Mutational analysis of a minibinder against a Tsukamurella DUF306 protein

The surface covered by the binder is a stretch of glycine-rich β-strands and neighbouring loops on the target, a DUF306 domain-containing protein from Tsukamurella. All structures and binding effects described here are computed estimates that await experimental confirmation.

Target sequence: MTVRGARFAAALLVGAGVLASAQVASAAPVPLVGTQWRFEASGFARTAPMKYAGAPAFFSIKGAGGGGNDGCNVFGMTTVVRGETVTFSGMVSTMRACIRPGASAQFRAAFTGERTVRVTGDRLRVSDGPRAYWDFVAAAPSKR

Starting minibinder, of 89 residues: GRIITVRITIVSPSGKVLRIRVELSDEGDLRIFDDDTGEEIPESSPIGTRVAQLALWLLAESQSLDDLPDEPTDVVIESPDDEPVEDEV

Backbone model:
Amino acid sequence: MTVRGARFAAALLVGAGVLASAQVASAAPVPLVGTQWRFEASGFARTAPMKYAGAPAFFSIKGAGGGGNDGCNVFGMTTVVRGETVTFSGMVSTMRACIRPGASAQFRAAFTGERTVRVTGDRLRVSDGPRAYWDFVAAAPSKR
Amino acid sequence: GRIITVRITIVSPSGKVLRIRVELSDEGDLRIFDDDTGEEIPESSPIGTRVAQLALWLLAESQSLDDLPDEPTDVVIESPDDEPVEDEV
């Protein structure tokens, strides 16, 4: 089957150069860039997480840009990835009225300024120094 | 083939308006245009990267491209700064 729109399908298939040993991927953490991240919880350092209670919210990083859905509005933004740091800026979003604006705001708070990012397995933590964190899980791959 | 169109009106805090047309082909190719001048905006540009991501996430809310109307989808968005076409930092 020839997939026309390979720009998206190729990203989902992970380019051959990224998986130098394609047959051994079970121990590697999922990539930060290109993965769709589903929001689960956030909190302050050393506190129990505040579970996200809104409609499903997601983001991804695609090179110099990123975007997602905050459970209400879709958005795009600038991302600059430098090692374990991502700087988020310039968010533009739709302006729908939200049933749970607090939940969407909880999610969006991750995406401003410089953040530390850490992927462990299929989970991502975005941190604002020792003060705050946002936790995500990799979304399941799209349909084949 | 079919072209899915998203028209995006971006309003900056100072009231600057930029009208963008994002086109997605049946083949999945995404092209971005200034809707007033017709000039193509590179997806790699600061505004291109942001609006491309927004448009793709907007369209992903549909379960299938076949569920989208033939008419262009229109949306108004706000930019957090007065220069929506330039990098912030």

Each mutant is made from, and compared with, the best design at that point, called the parent. Mutations are always in the binder, and target residues are identified as such.

1. The predicted change in binding for E27A is a decrease. The mutation removes a carboxylate from a binder loop. Neither the starting design nor the mutant can be placed reliably on the target, so no contact explains the result, and E27 is kept.

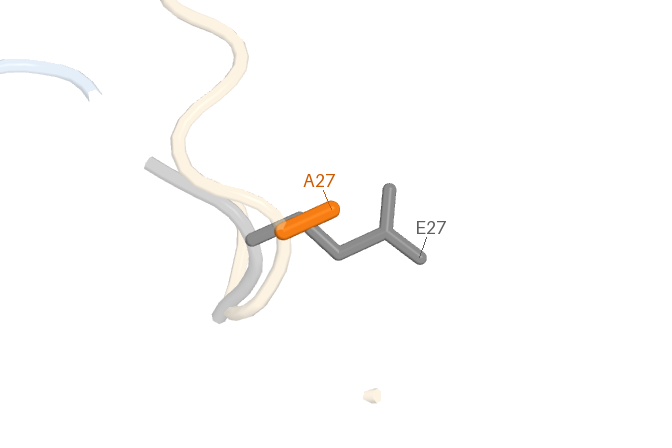
E27A, with the old side chain in gray and the new one in orange; target residues, blue in these close-ups, are too distant to be drawn here. These views use one predicted model apiece and draw its polar contacts as dashes; a bond that most other predictions lack is treated as absent in the text.

2. E43K may, according to the prediction, make the binder less potent than the parent at binding the target. It reverses the charge of a loop residue. With the placement of both designs uncertain, the loss cannot be traced to a particular partner, and the mutation is dropped.

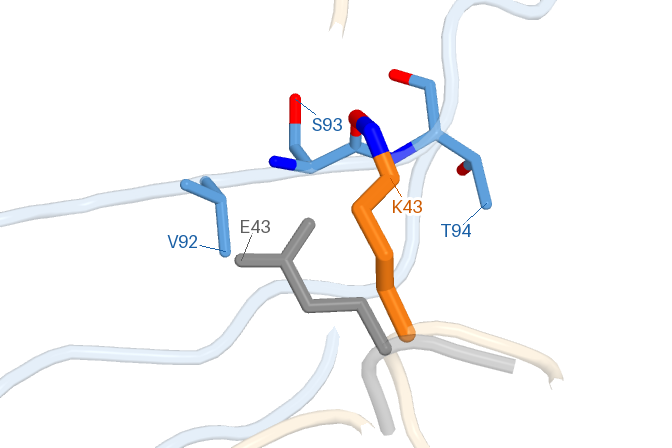
E43K, shown with target residues V92, S93 and T94.

3. T49Y is computed to be unfavorable for the interaction with the target. A small hydroxyl-bearing side chain in helix 1 becomes a bulky aromatic one, but there is again no dependable complex in which to judge the fit. The starting design remains the parent.

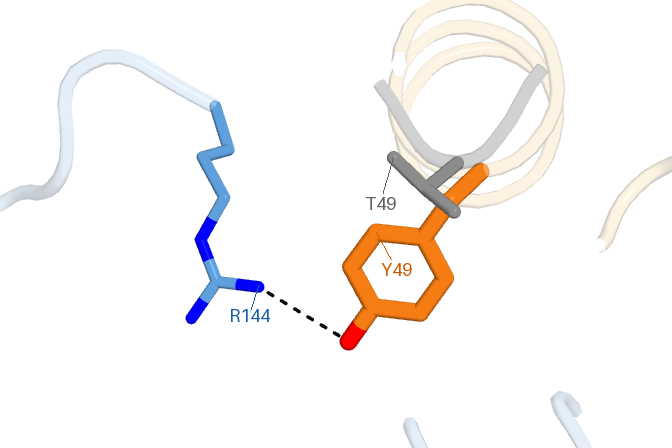
T49Y, shown with target residue R144.

4. For L54N, the expected change in binding is a decrease. Asparagine is more polar than leucine and less suited to a helix, and either property could matter in helix 1. Neither design has a well-defined binding mode to test this against, and L54 stays.

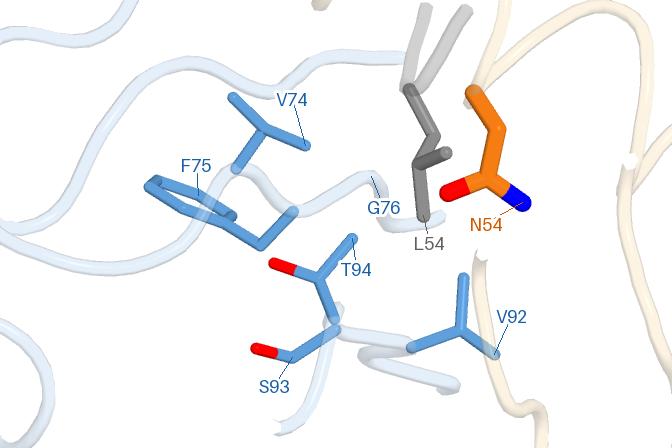
L54N, with target residues V74 to G76 and V92 to T94.

5. Q53P and E78I together are predicted to make the binder far more potent than the parent. A well-defined complex now appears, in which P53 of helix 1 rests against target G65 and G66, and I78, in a loop, meets target M95. Glycines leave the strand backbone exposed, which plausibly suits the compact proline ring, while isoleucine offers methionine a nonpolar partner that glutamate does not. Their individual shares cannot be separated here, and both are carried forward.

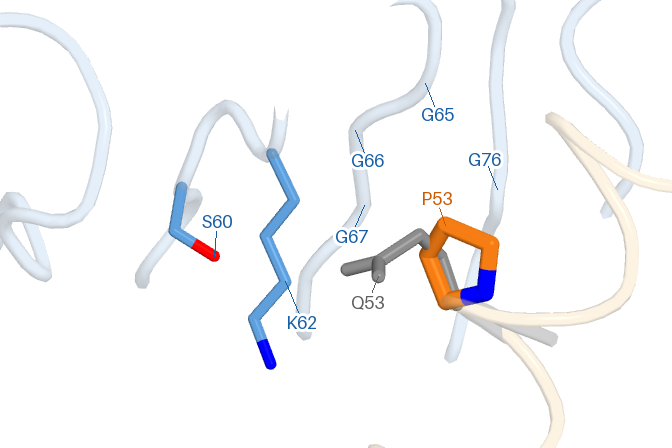
Q53P, with target residues including K62, G65, G66 and G67.

6. L54N, made in the new parent, is modelled as strongly unfavorable. Here L54 lies against target V74, F75 and V92, whereas the mutant has no reliable placement. An amide is probably a poor substitute for leucine on this hydrophobic patch, a reading consistent with the earlier loss from the same mutation. Leucine is retained.

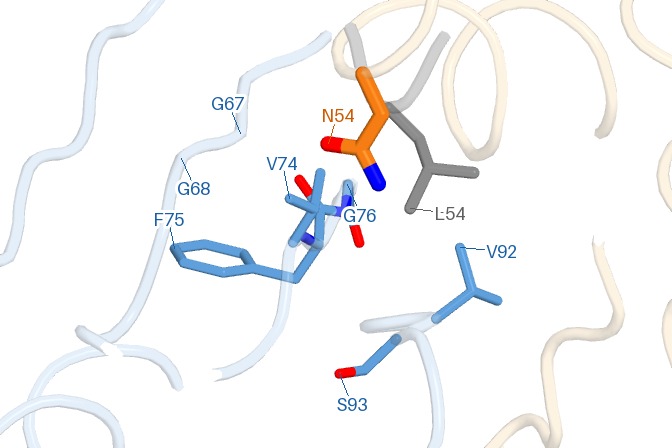
L54N, with target residues including V74, F75, G76 and V92.

7. The computed change in binding for I77V is an increase. In strand 4 of the binder, I77 contacts target V92, S93 and T94, and the shorter valine keeps S93 and T94 while giving up V92. Both side chains are β-branched and suit a strand. The smaller may sit more comfortably against this target loop, although the contacts alone do not explain the gain. V77 passes into the parent.

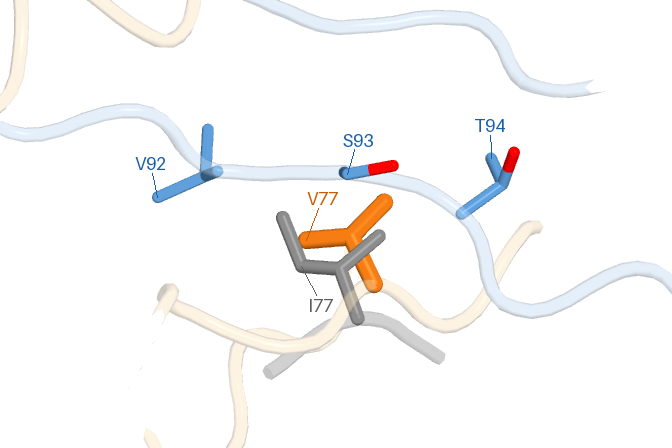
I77V, shown with target residues V92, S93 and T94.

8. R50E combined with L54Q is expected to leave the binder far less potent than the parent. R50, in helix 1, extends over target G76, M77, G90 and V92 and hydrogen-bonds to the backbone of G90, while L54 covers target V74 and F75. The mutant docks differently, with E50 forming a salt bridge to target K62 and Q54 making no persistent contact. The new ion pair apparently cannot compensate for the lost packing, and the mutations are discarded.

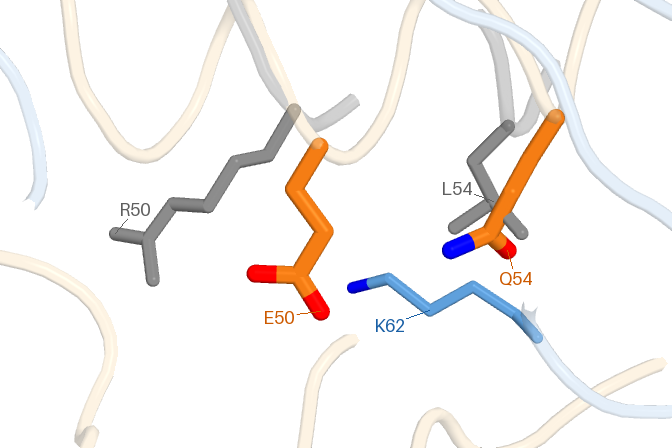
R50E and L54Q, shown with target residue K62.

9. I78A is predicted to be highly unfavorable for binding. In the parent, I78 touches target M95 and forms a main-chain hydrogen bond with target S93; with alanine, the complex becomes uncertain. Alanine could make the same backbone bond, which suggests that the larger nonpolar side chain helps hold this segment in place. I78 is kept.

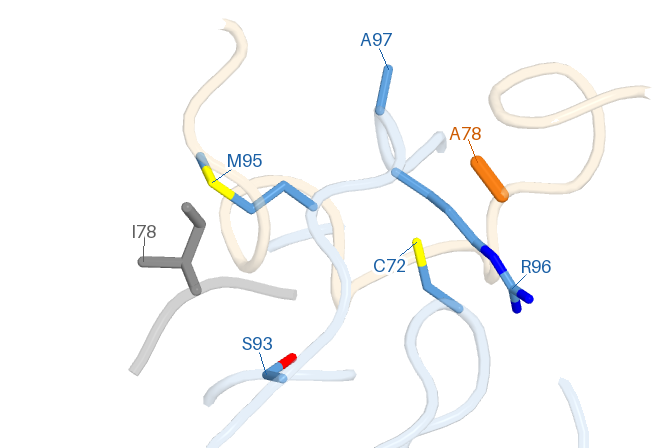
I78A, with target residues including S93, M95 and R96.

10. For P53H with V76S, the modelled change in binding is a large decrease. P53 sits on target G65 and G66, and V76 of strand 4 only grazes target T94. The mutant cannot be positioned with confidence. Histidine may be too large for the close approach to the glycines, or serine may weaken the binder's strand, but the pair does not distinguish these possibilities. Neither is adopted.

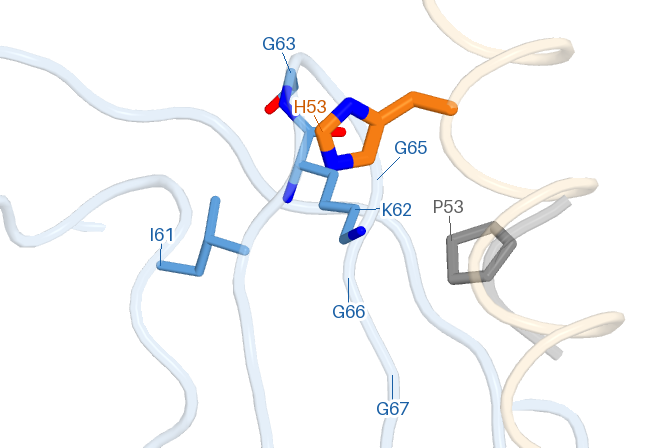
P53H, with target residues including K62, G65, G66 and G67.

11. E61Q may render the binder far less potent than the parent, as judged by the prediction. E61, in helix 1, hydrogen-bonds to target N69 and forms a salt bridge with target R96, while the mutant lacks a dependable binding mode. Glutamine has nearly the same size and can still form hydrogen bonds, so the negative charge is the likely requirement. Glutamate stays.

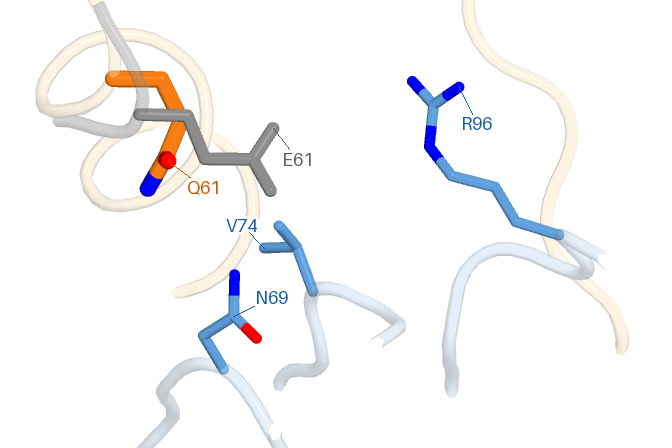
E61Q, shown with target residues N69, V74 and R96.

12. R50N together with L54W is computed to be very unfavorable. In the parent, R50 reaches the backbone of target G90 and L54 fits against target V74 and F75, but no reliable complex emerges for the mutant. Asparagine may be too short, and tryptophan, though hydrophobic, too bulky. The loss cannot be assigned to either alone, and the parent is unchanged.

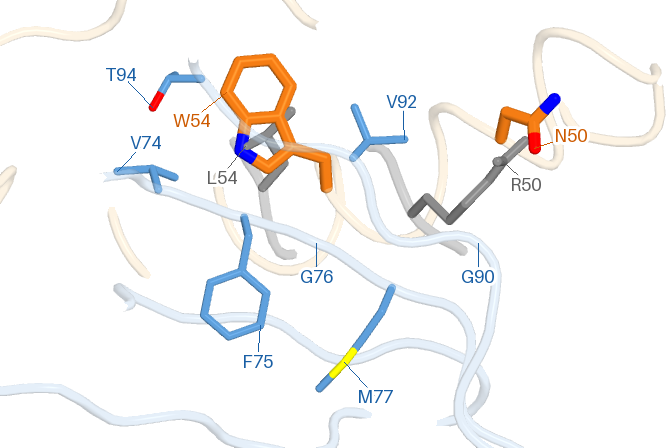
R50N and L54W, with target residues including V74, F75, M77, G90 and V92.

13. The predicted change in binding for R50Y is a large decrease. Replacing only the arginine, which spans target G76, M77, G90 and V92, is enough to leave the binder's placement unresolved. Tyrosine offers packing surface, but probably cannot reproduce a long, flexible side chain that donates a hydrogen bond to the backbone of target G90. The same reasoning fits glutamate and asparagine, and R50 is retained.

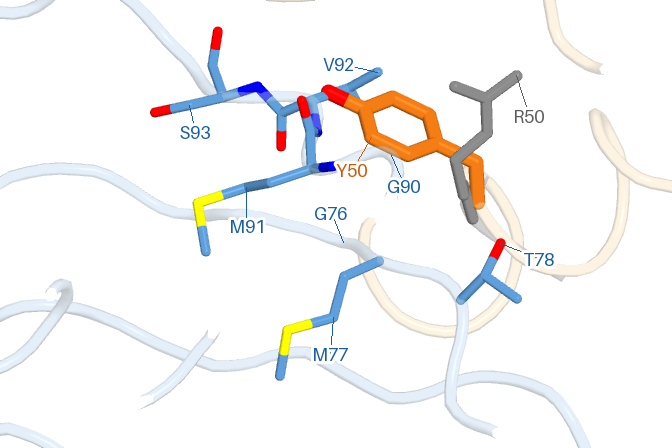
R50Y, with target residues G76 to T78 and G90 to S93.

14. V11R is expected to make the binder far more potent than the parent. Neither valine nor arginine at this strand 1 position makes lasting contact with the target, and the differences appear around strand 4. The main-chain hydrogen bond to target S93 passes from I78 to V76, and I78 pairs instead with the backbone of target M91. V75 gains contact with target S93, while V77 leaves target S93 and T94. This amounts to a shift in strand register that may improve the pairing, though the contacts do not show how R11 brings it about. The mutant becomes the parent.

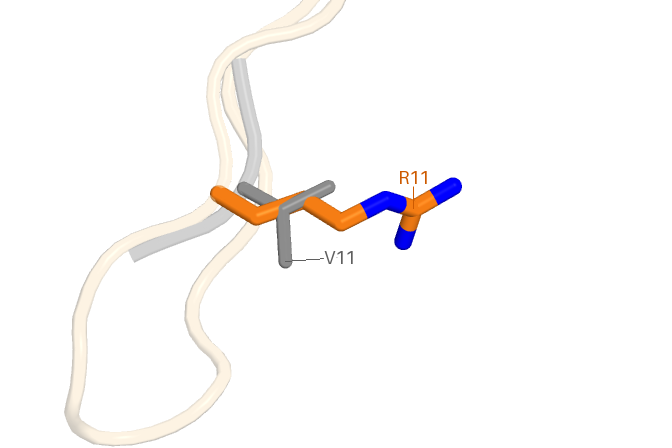
V11R, with no target residue near enough to be drawn.

15. I78P is modelled as strongly unfavorable toward the target. I78 now lies against target M91 and S93 and shares a backbone hydrogen bond with M91. The mutant adopts another orientation, in which P78 has no stable target contact. Proline lacks an amide hydrogen and restricts the main chain, so it probably disrupts the pairing and, like alanine, forfeits the packing of isoleucine. It is not carried forward.

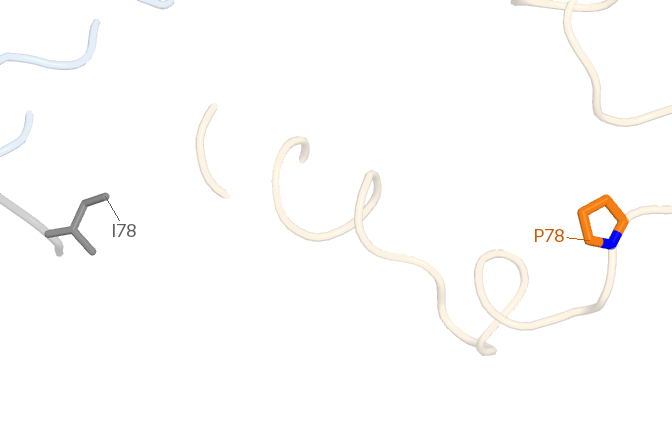
I78P, with no target residue within drawing distance.

16. For V76Y, the computed change in binding is essentially none. Tyrosine preserves both the main-chain hydrogen bond to target S93 and the contact with target M95, while the neighbouring V75 loses target T94 and gains target V92. Position 76 thus seems able to accommodate a larger side chain that also suits a strand. With no advantage predicted, valine is kept.

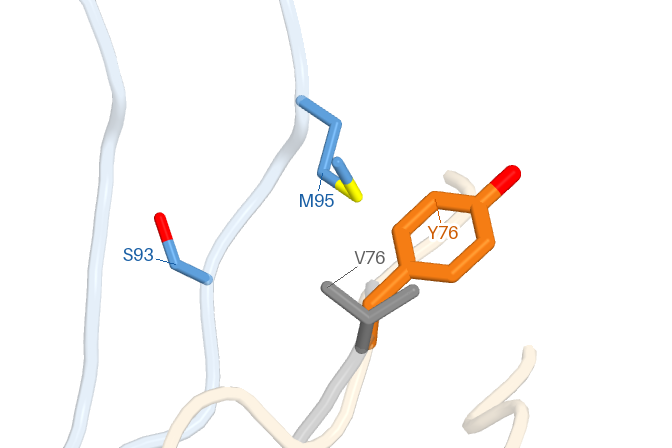
V76Y, shown with target residues S93 and M95.

The best design of the series carries V11R, Q53P, I77V and E78I. It is predicted to bind far better than the starting design, through a confidently modelled interface.

Final sequence: GRIITVRITIRSPSGKVLRIRVELSDEGDLRIFDDDTGEEIPESSPIGTRVAPLALWLLAESQSLDDLPDEPTDVVVISPDDEPVEDEV

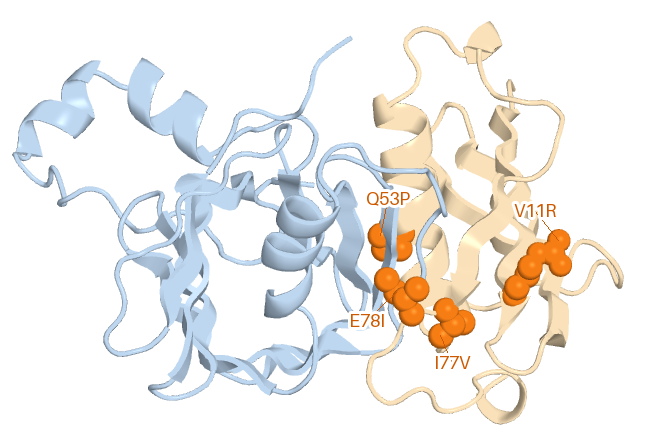
The whole final complex, with the target in pale blue, the binder in pale orange and the side chains that differ from the start as orange spheres.

Against this target, the predictions favor a helix laid across the glycine-rich strands. They prefer a compact residue at position 53 over target G65 and G66, although proline is only assessed alongside other mutations, and a medium-sized hydrophobic one, L54, on target V74, F75 and V92. Charged residues anchor the helix on either side, with R50 reaching the backbone of target G90 and E61 engaging target N69 and R96. In the final model, E43 also forms a salt bridge with target K62 and T49 hydrogen-bonds to target T78, which may account for the losses when they are replaced. W57 covers target Q36, F58, F59, G67 and G68, but its contribution is untested.

The predictions also favor an extended segment, binder residues 75 to 78, whose backbone pairs with target M91 and S93. Valine is preferred to isoleucine at 77, isoleucine to alanine or proline at 78, and either valine or tyrosine serves at 76. Arginine at 11 appears to support this arrangement indirectly. The changes to avoid, by these estimates, are a polar residue at 54, replacement of the arginine at 50, loss of the negative charge at 61, and a small or pairing-incompatible residue at 78.